The target is Cytochrome C from Hyphomicrobiales.

Target sequence: MRRLGLAVAVFLSAGAAAAQTARRPVQLDACAPCHGYDGIAKDVEVPHLAGQNVVYLLNQLKAFRTGKRPHKEMRYMSRHMTEQEFEALAEYYAALPRS

Starting binder sequence: MKELFEIVNLSPTKDGKSYIVNLLVKKKDLEILKKYFKKDEKGYPVLKVGNYIAKGASYQPYDDNYAEIQFEVESKEEAEKIIKEMEKVIKENQ

This is the structural model for those sequences.
């Protein structure tokens, strides 16, 4: 009740919101079993995501969602995601180092 | 035109030390190439073709007719050489 004004102050960190999105998007737990939290794949049939071009990642997520790029599991994972969620995931993995 | 591969991404990594290459290839040609996708001694995926070893190598379906190949190289010239070696393998097995 008395903290309604403080909720607005959280939005003052809009730049920090972008950094938080790059750190750990909400949907990451769904991606990590296959792609890893570090984006480093251990299987020749799973692409490395770490350090990949952000536009390329975003375009593939959109293509999986629409079925333009058919893939049963990736469509299942992506079909209910918003554009903003895709951007957060793409930015997160694109910022990771490739070891 | 007899291009066996379409480059759909060729971008530097964030640290600028390498390039990530994504190619499209017909699924039938990928079947010929699959045996060159291996794991290194630490268990990480690599593409070993000719005298070249490329890290971060994977393949997966793209659409009804095409598959995608990814690998990492230290230069654009290395990517071109690896692509040429893969073309040789495909042509020798068609």
């Amino acid at each position: 009740m008395r903290r309604l004004g403080l909720a607005v102050a959280v939005f003052l960190s809009a730049g920090a919101a972008a950094a938080q999105t790059a750190r750990r998007p909400v949907q990451l737990d769904a991606c990590a079993p296959c792609h890893g939290y570090d984006g480093i794949a251990k299987d020749v049939e799973v692409p490395h995501l770490a350090g990949q071009n952000v536009v390329y990642l975003l375009n593939q997520l959109k293509a999986f969602r629409t079925g333009k790029r058919p893939h049963k599991e990736m469509r299942y994972m992506s079909r209910h995601m918003t554009e903003q969620e895709f951007e957060a995931l793409a930015e997160y993995y694109a910022a990771l180092p490739r070891s | 035109m007899k291009e066996l591969f379409e480059i759909v991404n060729l971008s530097p990594t964030k640290d600028g030390k390498s390039y990530i290459v994504n190619l499209l290839v017909k699924k039938k040609d990928l079947e010929i190439l699959k045996k060159y996708f291996k794991k290194d001694e630490k268990g990480y995926p690599v593409l070993k073709v000719g005298n070249y070893i490329a890290k971060g190598a994977s393949y997966q379906p793209y659409d009804d007719n095409y598959a995608e190949i990814q690998f990492e190289v230290e230069s654009k010239e290395e990517a071109e050489k690896i692509i040429k070696e893969m073309e040789k393998v495909i042509k020798e097995n068609q």

Structures and binding changes alike reflect a model's prediction of each variant's interface, not measurements.

Step 1 makes the mutation Y62Q in a binder loop, where the tyrosine rests against target R69. The variant performs about as well as the starting design in silico and is not kept. Q62 still lies against R69 and adds a hydrogen bond to it, while binder N22 gains one to target Y56. The aromatic ring appears dispensable here, though the new bonds bring no evident advantage.

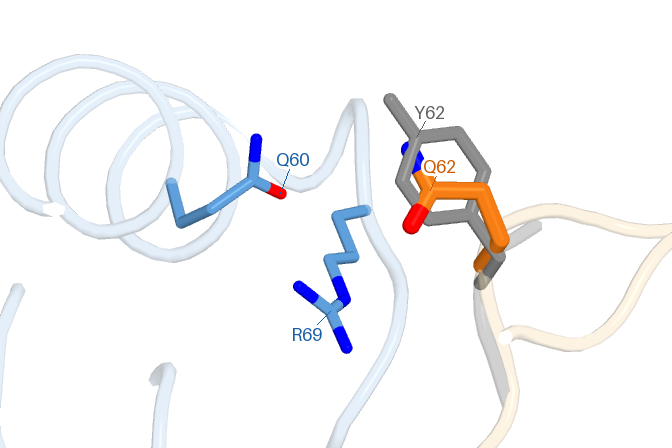
Y62Q near target Q60 and R69, with the old side chain gray, the new one orange and target residues blue. In every panel, a dashed line is a polar contact in that particular model; the discussion ignores those that don't recur across predictions.

Step 2 tries E68F, replacing a strand glutamate that hydrogen-bonds to target Y56 and forms a salt bridge with target R69. The mutation is predicted to destabilize the complex and is dropped. F68 touches R69 but can make neither polar interaction, and the backbone of binder P61 loses its hydrogen bond to R69. Nonpolar contact seems a poor substitute for the carboxylate.

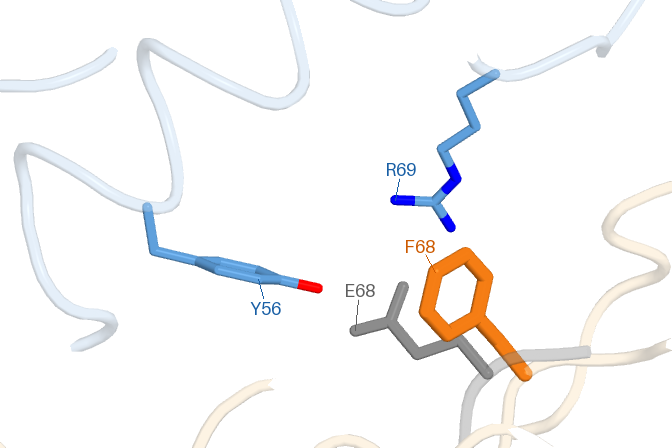
E68F beside target Y56 and R69.

Step 3 combines N9F and E68Q. Binder N9, on the first strand, hydrogen-bonds to target Q52 and leans on target Y56, while E68 links Y56 and R69. This variant is expected to be a weaker binder and is set aside. F9 retains only the Y56 contact, Q68 hardly reaches either partner, and binder N22 also loses its bond to Q52. Removing the charge opposite R69 is a plausible cost, but either mutation could be responsible.

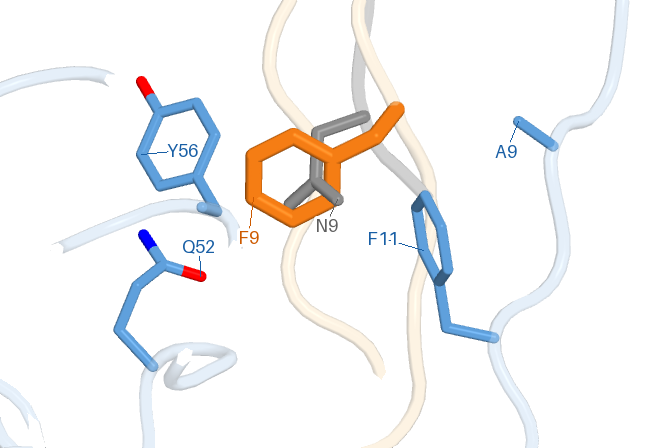
N9F near target Q52 and Y56, with the old binder laid onto the new pose.

Step 4 introduces G56Y at a binder loop glycine that only grazes target H48 and R98. Predicted binding is essentially unchanged, so the glycine stays. The tyrosine reaches target I40, H48 and R98, but binder P45 loses contact with target A41 and D43, and binder E72 stops packing against R98. The gains and losses may cancel.

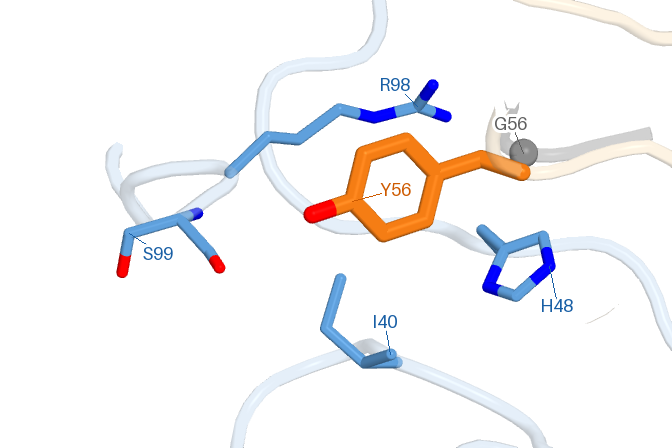
G56Y among target I40, H48, R98 and S99.

Step 5 pairs I20E with Y44Q, both on strands. Binder I20 sits against target Q52 and R98, and binder Y44 against target I40 and K42. The pair underperforms in silico and is discarded. The variant cannot be placed reliably on the target, so there are no new contacts to interpret. Trading hydrophobic surface for polar groups may hurt at either site.

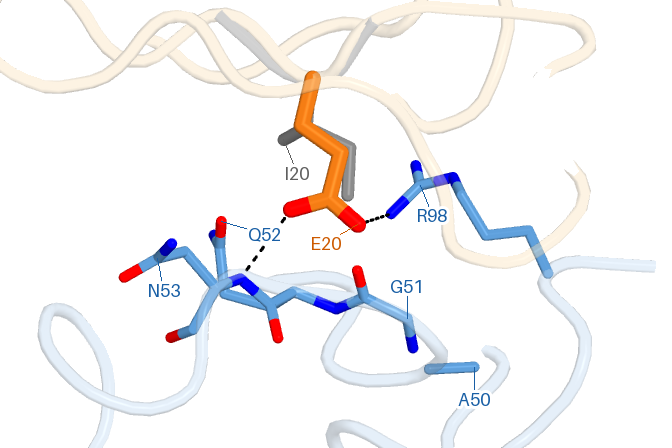
I20E with target A50, G51, Q52, N53 and R98.

Step 6 changes two strand neighbours with Y59F and Q60M. Binder Y59 pairs backbone to backbone with target V44, lies against V44 and E45, and hydrogen-bonds to E45. Binder Q60 touches target P47. The result is expected to be a stronger binder and becomes the parent sequence. F59 gives up the bond to E45 but keeps the rest, while M60 extends across target P47, F64, R69 and H71. Nearby, binder S58 now meets P47 and binder P61 meets H71. The flexible, nonpolar methionine probably suits this ring-lined patch better than an amide, although neither mutation is tested alone.

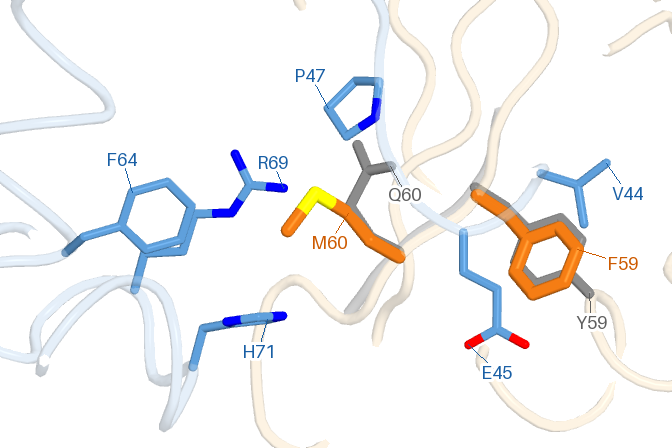
Y59F and Q60M with target V44, E45, P47, F64, R69 and H71.

Step 7 applies N9V and Q70R. Binder N9 bonds to target Q52 and touches Y56, while binder Q70, also on a strand, hydrogen-bonds to target R98 and the backbone of target H48. Together the mutations are predicted to stabilize the complex, and both are carried forward. Those hydrogen bonds disappear, leaving V9 against Y56 and R70 against H48. Binder I20 gains contact with target G51, and binder P45 with target D43. Valine's preference for strands and the added packing may outweigh the lost bonds, but the credit cannot be divided.

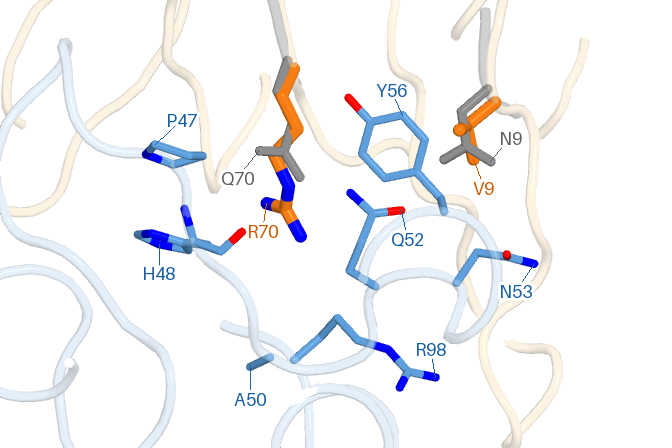
N9V and Q70R near target H48, Q52, Y56 and R98.

Step 8 tests K39H with S58W, both on strands. Binder K39 hydrogen-bonds to the backbone of target K42, and binder S58 touches target P47. The variant badly underperforms the parent sequence in silico and is dropped. H39 preserves the bond and W58 spreads over target V44, V46, P47 and H48, yet binder I20, P45 and R70 lose the contacts they just gained. The bulky indole may wedge the surfaces apart, though losing the lysine could also matter.

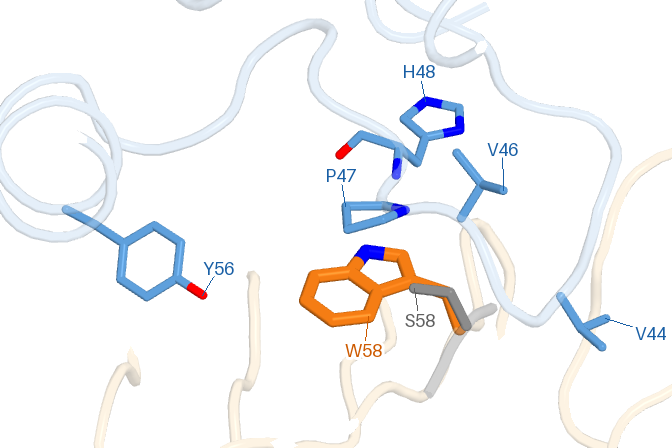
S58W against target V44, V46, P47 and H48.

Step 9 makes K39E and E68L, altering the binder lysine that bonds to the target K42 backbone and the glutamate that holds target Y56 and R69. A much weaker binder is expected, and neither mutation is kept. No dependable bound arrangement emerges. Chemically, a glutamate side chain cannot donate lysine's hydrogen bond and leucine cannot form a salt bridge, so both changes may contribute.

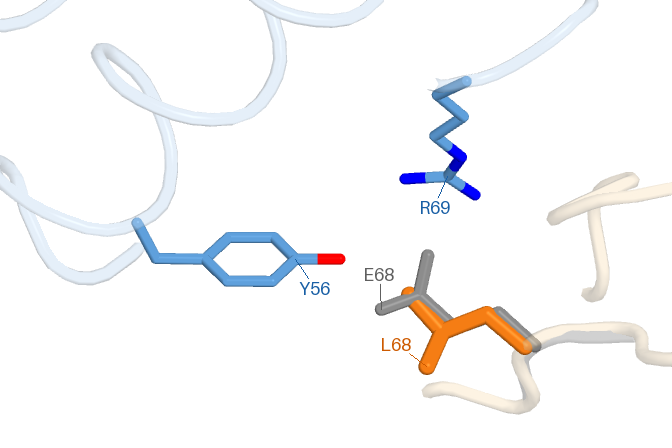
E68L near target Y56 and R69, with the variant laid onto the earlier design's pose.

Step 10 brings two loop mutations, T13I and Y62W. Binder T13 rests on target R98, and binder Y62 on target R69. The predicted stability of the complex hardly moves, and the parent sequence stands. Both new residues keep those contacts, and W62 also reaches target Q60. Extra hydrophobic bulk seems to earn little beside these polar side chains.

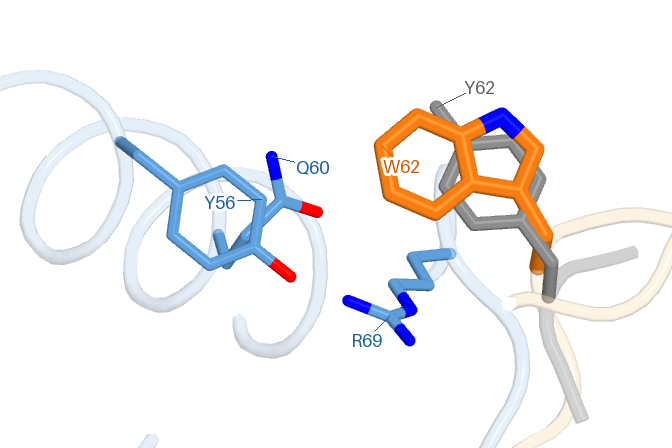
Y62W beside target Y56, Q60 and R69.

Step 11 replaces two strand glutamates through E68W and E72T. Binder E68 engages target Y56 and R69, and binder E72 lies against target R98. The pair is predicted to destabilize the complex severely and is discarded. The binder's placement is too uncertain to assign contacts. E72T may share the blame, but every variant lacking E68 has fared worse, which suggests that its charged, hydrogen-bonding tip matters.

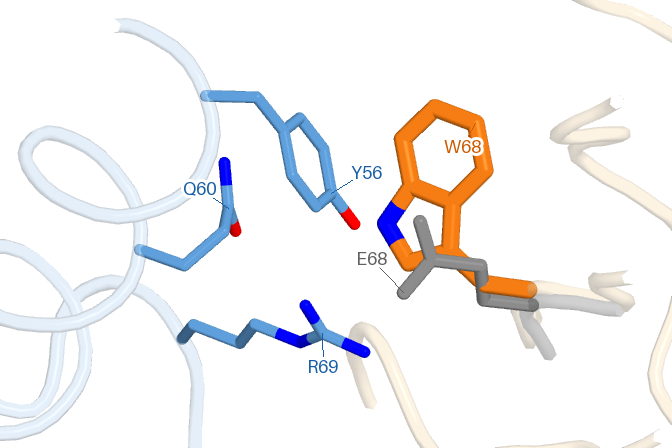
E68W near target Y56, Q60 and R69, with the variant laid onto the earlier design's pose.

Step 12 tries Y62E alone, at the binder loop tyrosine lying against target R69. It underperforms in silico, so the tyrosine remains. E62 keeps the contact and even forms a salt bridge with R69, so the contacts do not explain the result. Since neutral glutamine and tryptophan are tolerated, one possibility is that another negative charge is unwelcome where binder E68 already pairs with that arginine.

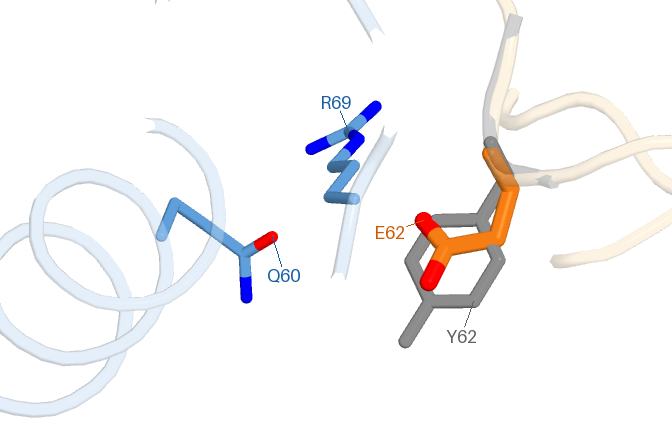
Y62E with target Q60 and R69.

Step 13 combines the strand mutations K38Q and S58D. Binder K38 just brushes target V44, and binder S58 sits on target P47. The variant is expected to be a far weaker binder and is set aside. Q38 makes no consistent target contact, and D58 only skims P47 and H48. Burying a carboxylate beside proline without a charged partner could be costly, though K38Q may also contribute.

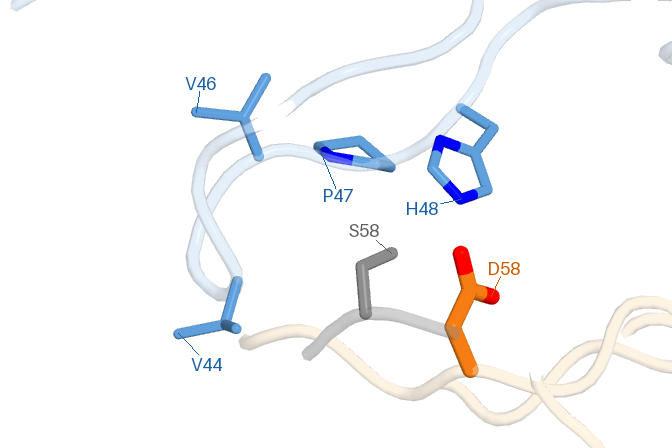
S58D near target V44, V46, P47 and H48.

Step 14 makes K14G in a binder loop, where the lysine has only marginal contact with target A95. The prediction is a less stable complex, and the mutation is dropped. G14 has similarly faint contact with target G51 and A94, which explains little. Glycine may make the loop more flexible and costlier to order.

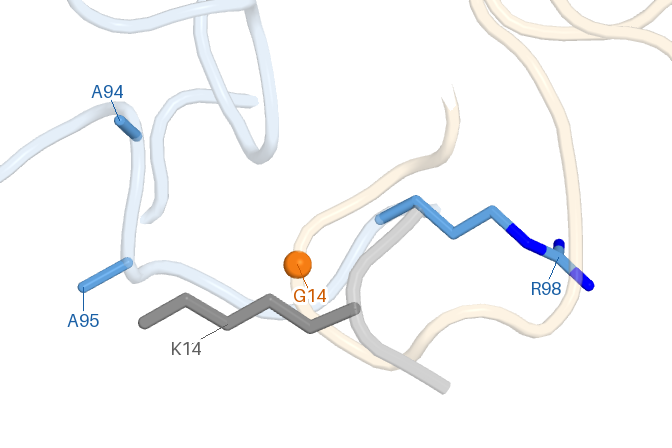
K14G near target A94, A95 and R98.

Step 15 pairs T13D with I20Y. Binder T13 touches target R98, and binder I20 fits against target G51 and Q52. In silico the pair underperforms by a wide margin and is not kept. D13 stays on R98, while Y20 bonds to the backbone of target A50 and contacts Q52 and R98. Binder S11 and S18 gain backbone hydrogen bonds to R98, but binder N22 loses its bond to Q52, and binder R70 and E72 come away from target H48 and R98, respectively. The larger ring may be displacing its neighbours.

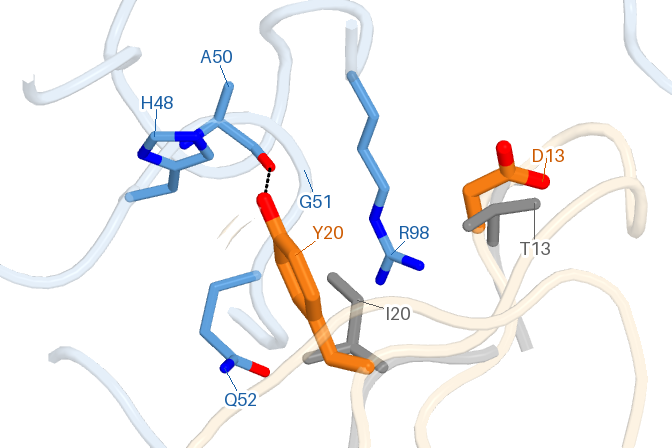
T13D and I20Y with target H48, A50, G51, Q52 and R98.

Step 16 makes T13D by itself, again replacing the loop threonine next to target R98. This variant outperforms the parent sequence in silico and takes its place. D13 lies against R98, binder S11 and P12 gain backbone hydrogen bonds to that arginine, and S11 also bonds to target Q52, although binder I20 and P45 lose some packing. No salt bridge appears at D13, so aspartate may help by shaping the loop or by attracting R98 more loosely. The comparison points to I20Y as the liability in the previous step.

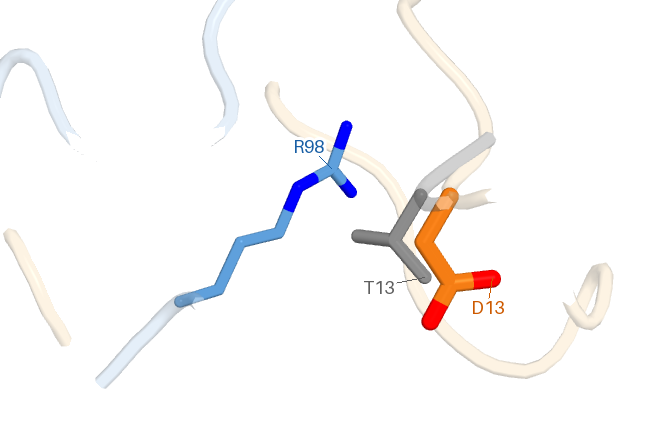
T13D beside target R98.

Step 17 tries S18E at a binder loop serine whose backbone hydrogen-bonds to target R98. The variant is expected to bind about equally well and is not adopted. E18 scarcely reaches R98, and binder E72 loses a hydrogen bond to target S99. These bonds may be peripheral, and the added charge finds no salt bridge.

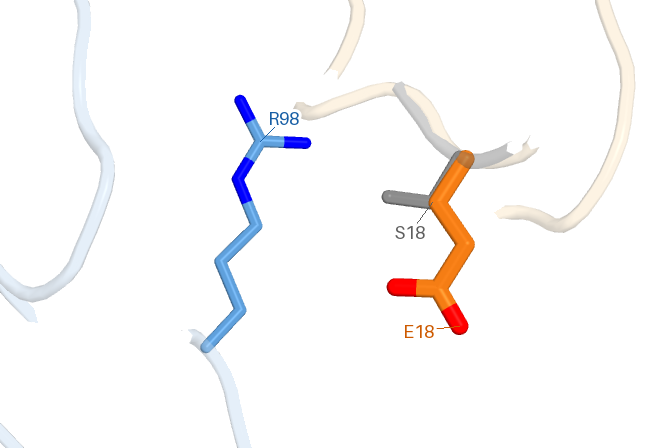
S18E beside target R98.

The best design is the one from step 16, carrying N9V, T13D, Y59F, Q60M and Q70R. It is expected to be a far stronger binder than the starting design, and its interface is predicted with confidence.

Final binder sequence: MKELFEIVVLSPDKDGKSYIVNLLVKKKDLEILKKYFKKDEKGYPVLKVGNYIAKGASFMPYDDNYAEIRFEVESKEEAEKIIKEMEKVIKENQ

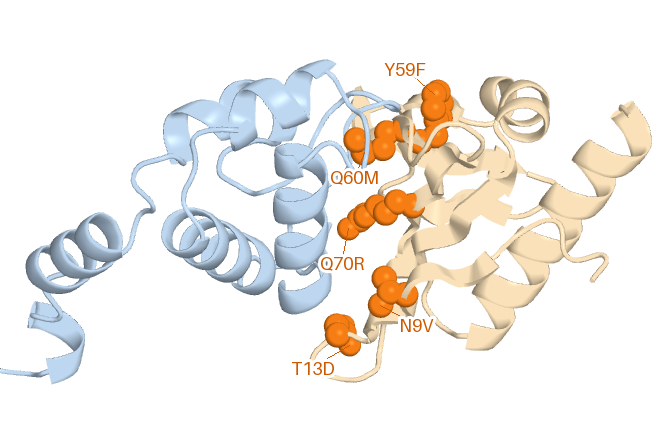
The final complex, with the target pale blue, the binder pale orange and side chains that differ from the start as orange spheres.

Against this target, the predictions favor a binder strand that pairs with the backbone of target V44, with an aromatic residue at binder position 59 and a flexible nonpolar one at 60 to cover target P47, F64, R69 and H71. They favor glutamate at binder position 68, bridging target Y56 and R69, and aspartate at 13, beside backbone groups that hold target R98. Valine at binder position 9 and arginine at 70 are favored as a pair, resting on target Y56 and H48. Binder F37, K39, Y44 and P45 cover the target loop from I40 to H48, though none is tested alone.

The predictions also favor keeping binder position 58 small and uncharged, on the evidence of paired mutations, and keeping isoleucine at 20. Position 62 accepts varied neutral side chains. They disfavor replacing binder E68, and placing tyrosine at 20, glutamate at 62 or glycine at 14. An added contact or salt bridge does not guarantee a predicted gain, especially when a bulky residue makes it at the expense of contacts elsewhere.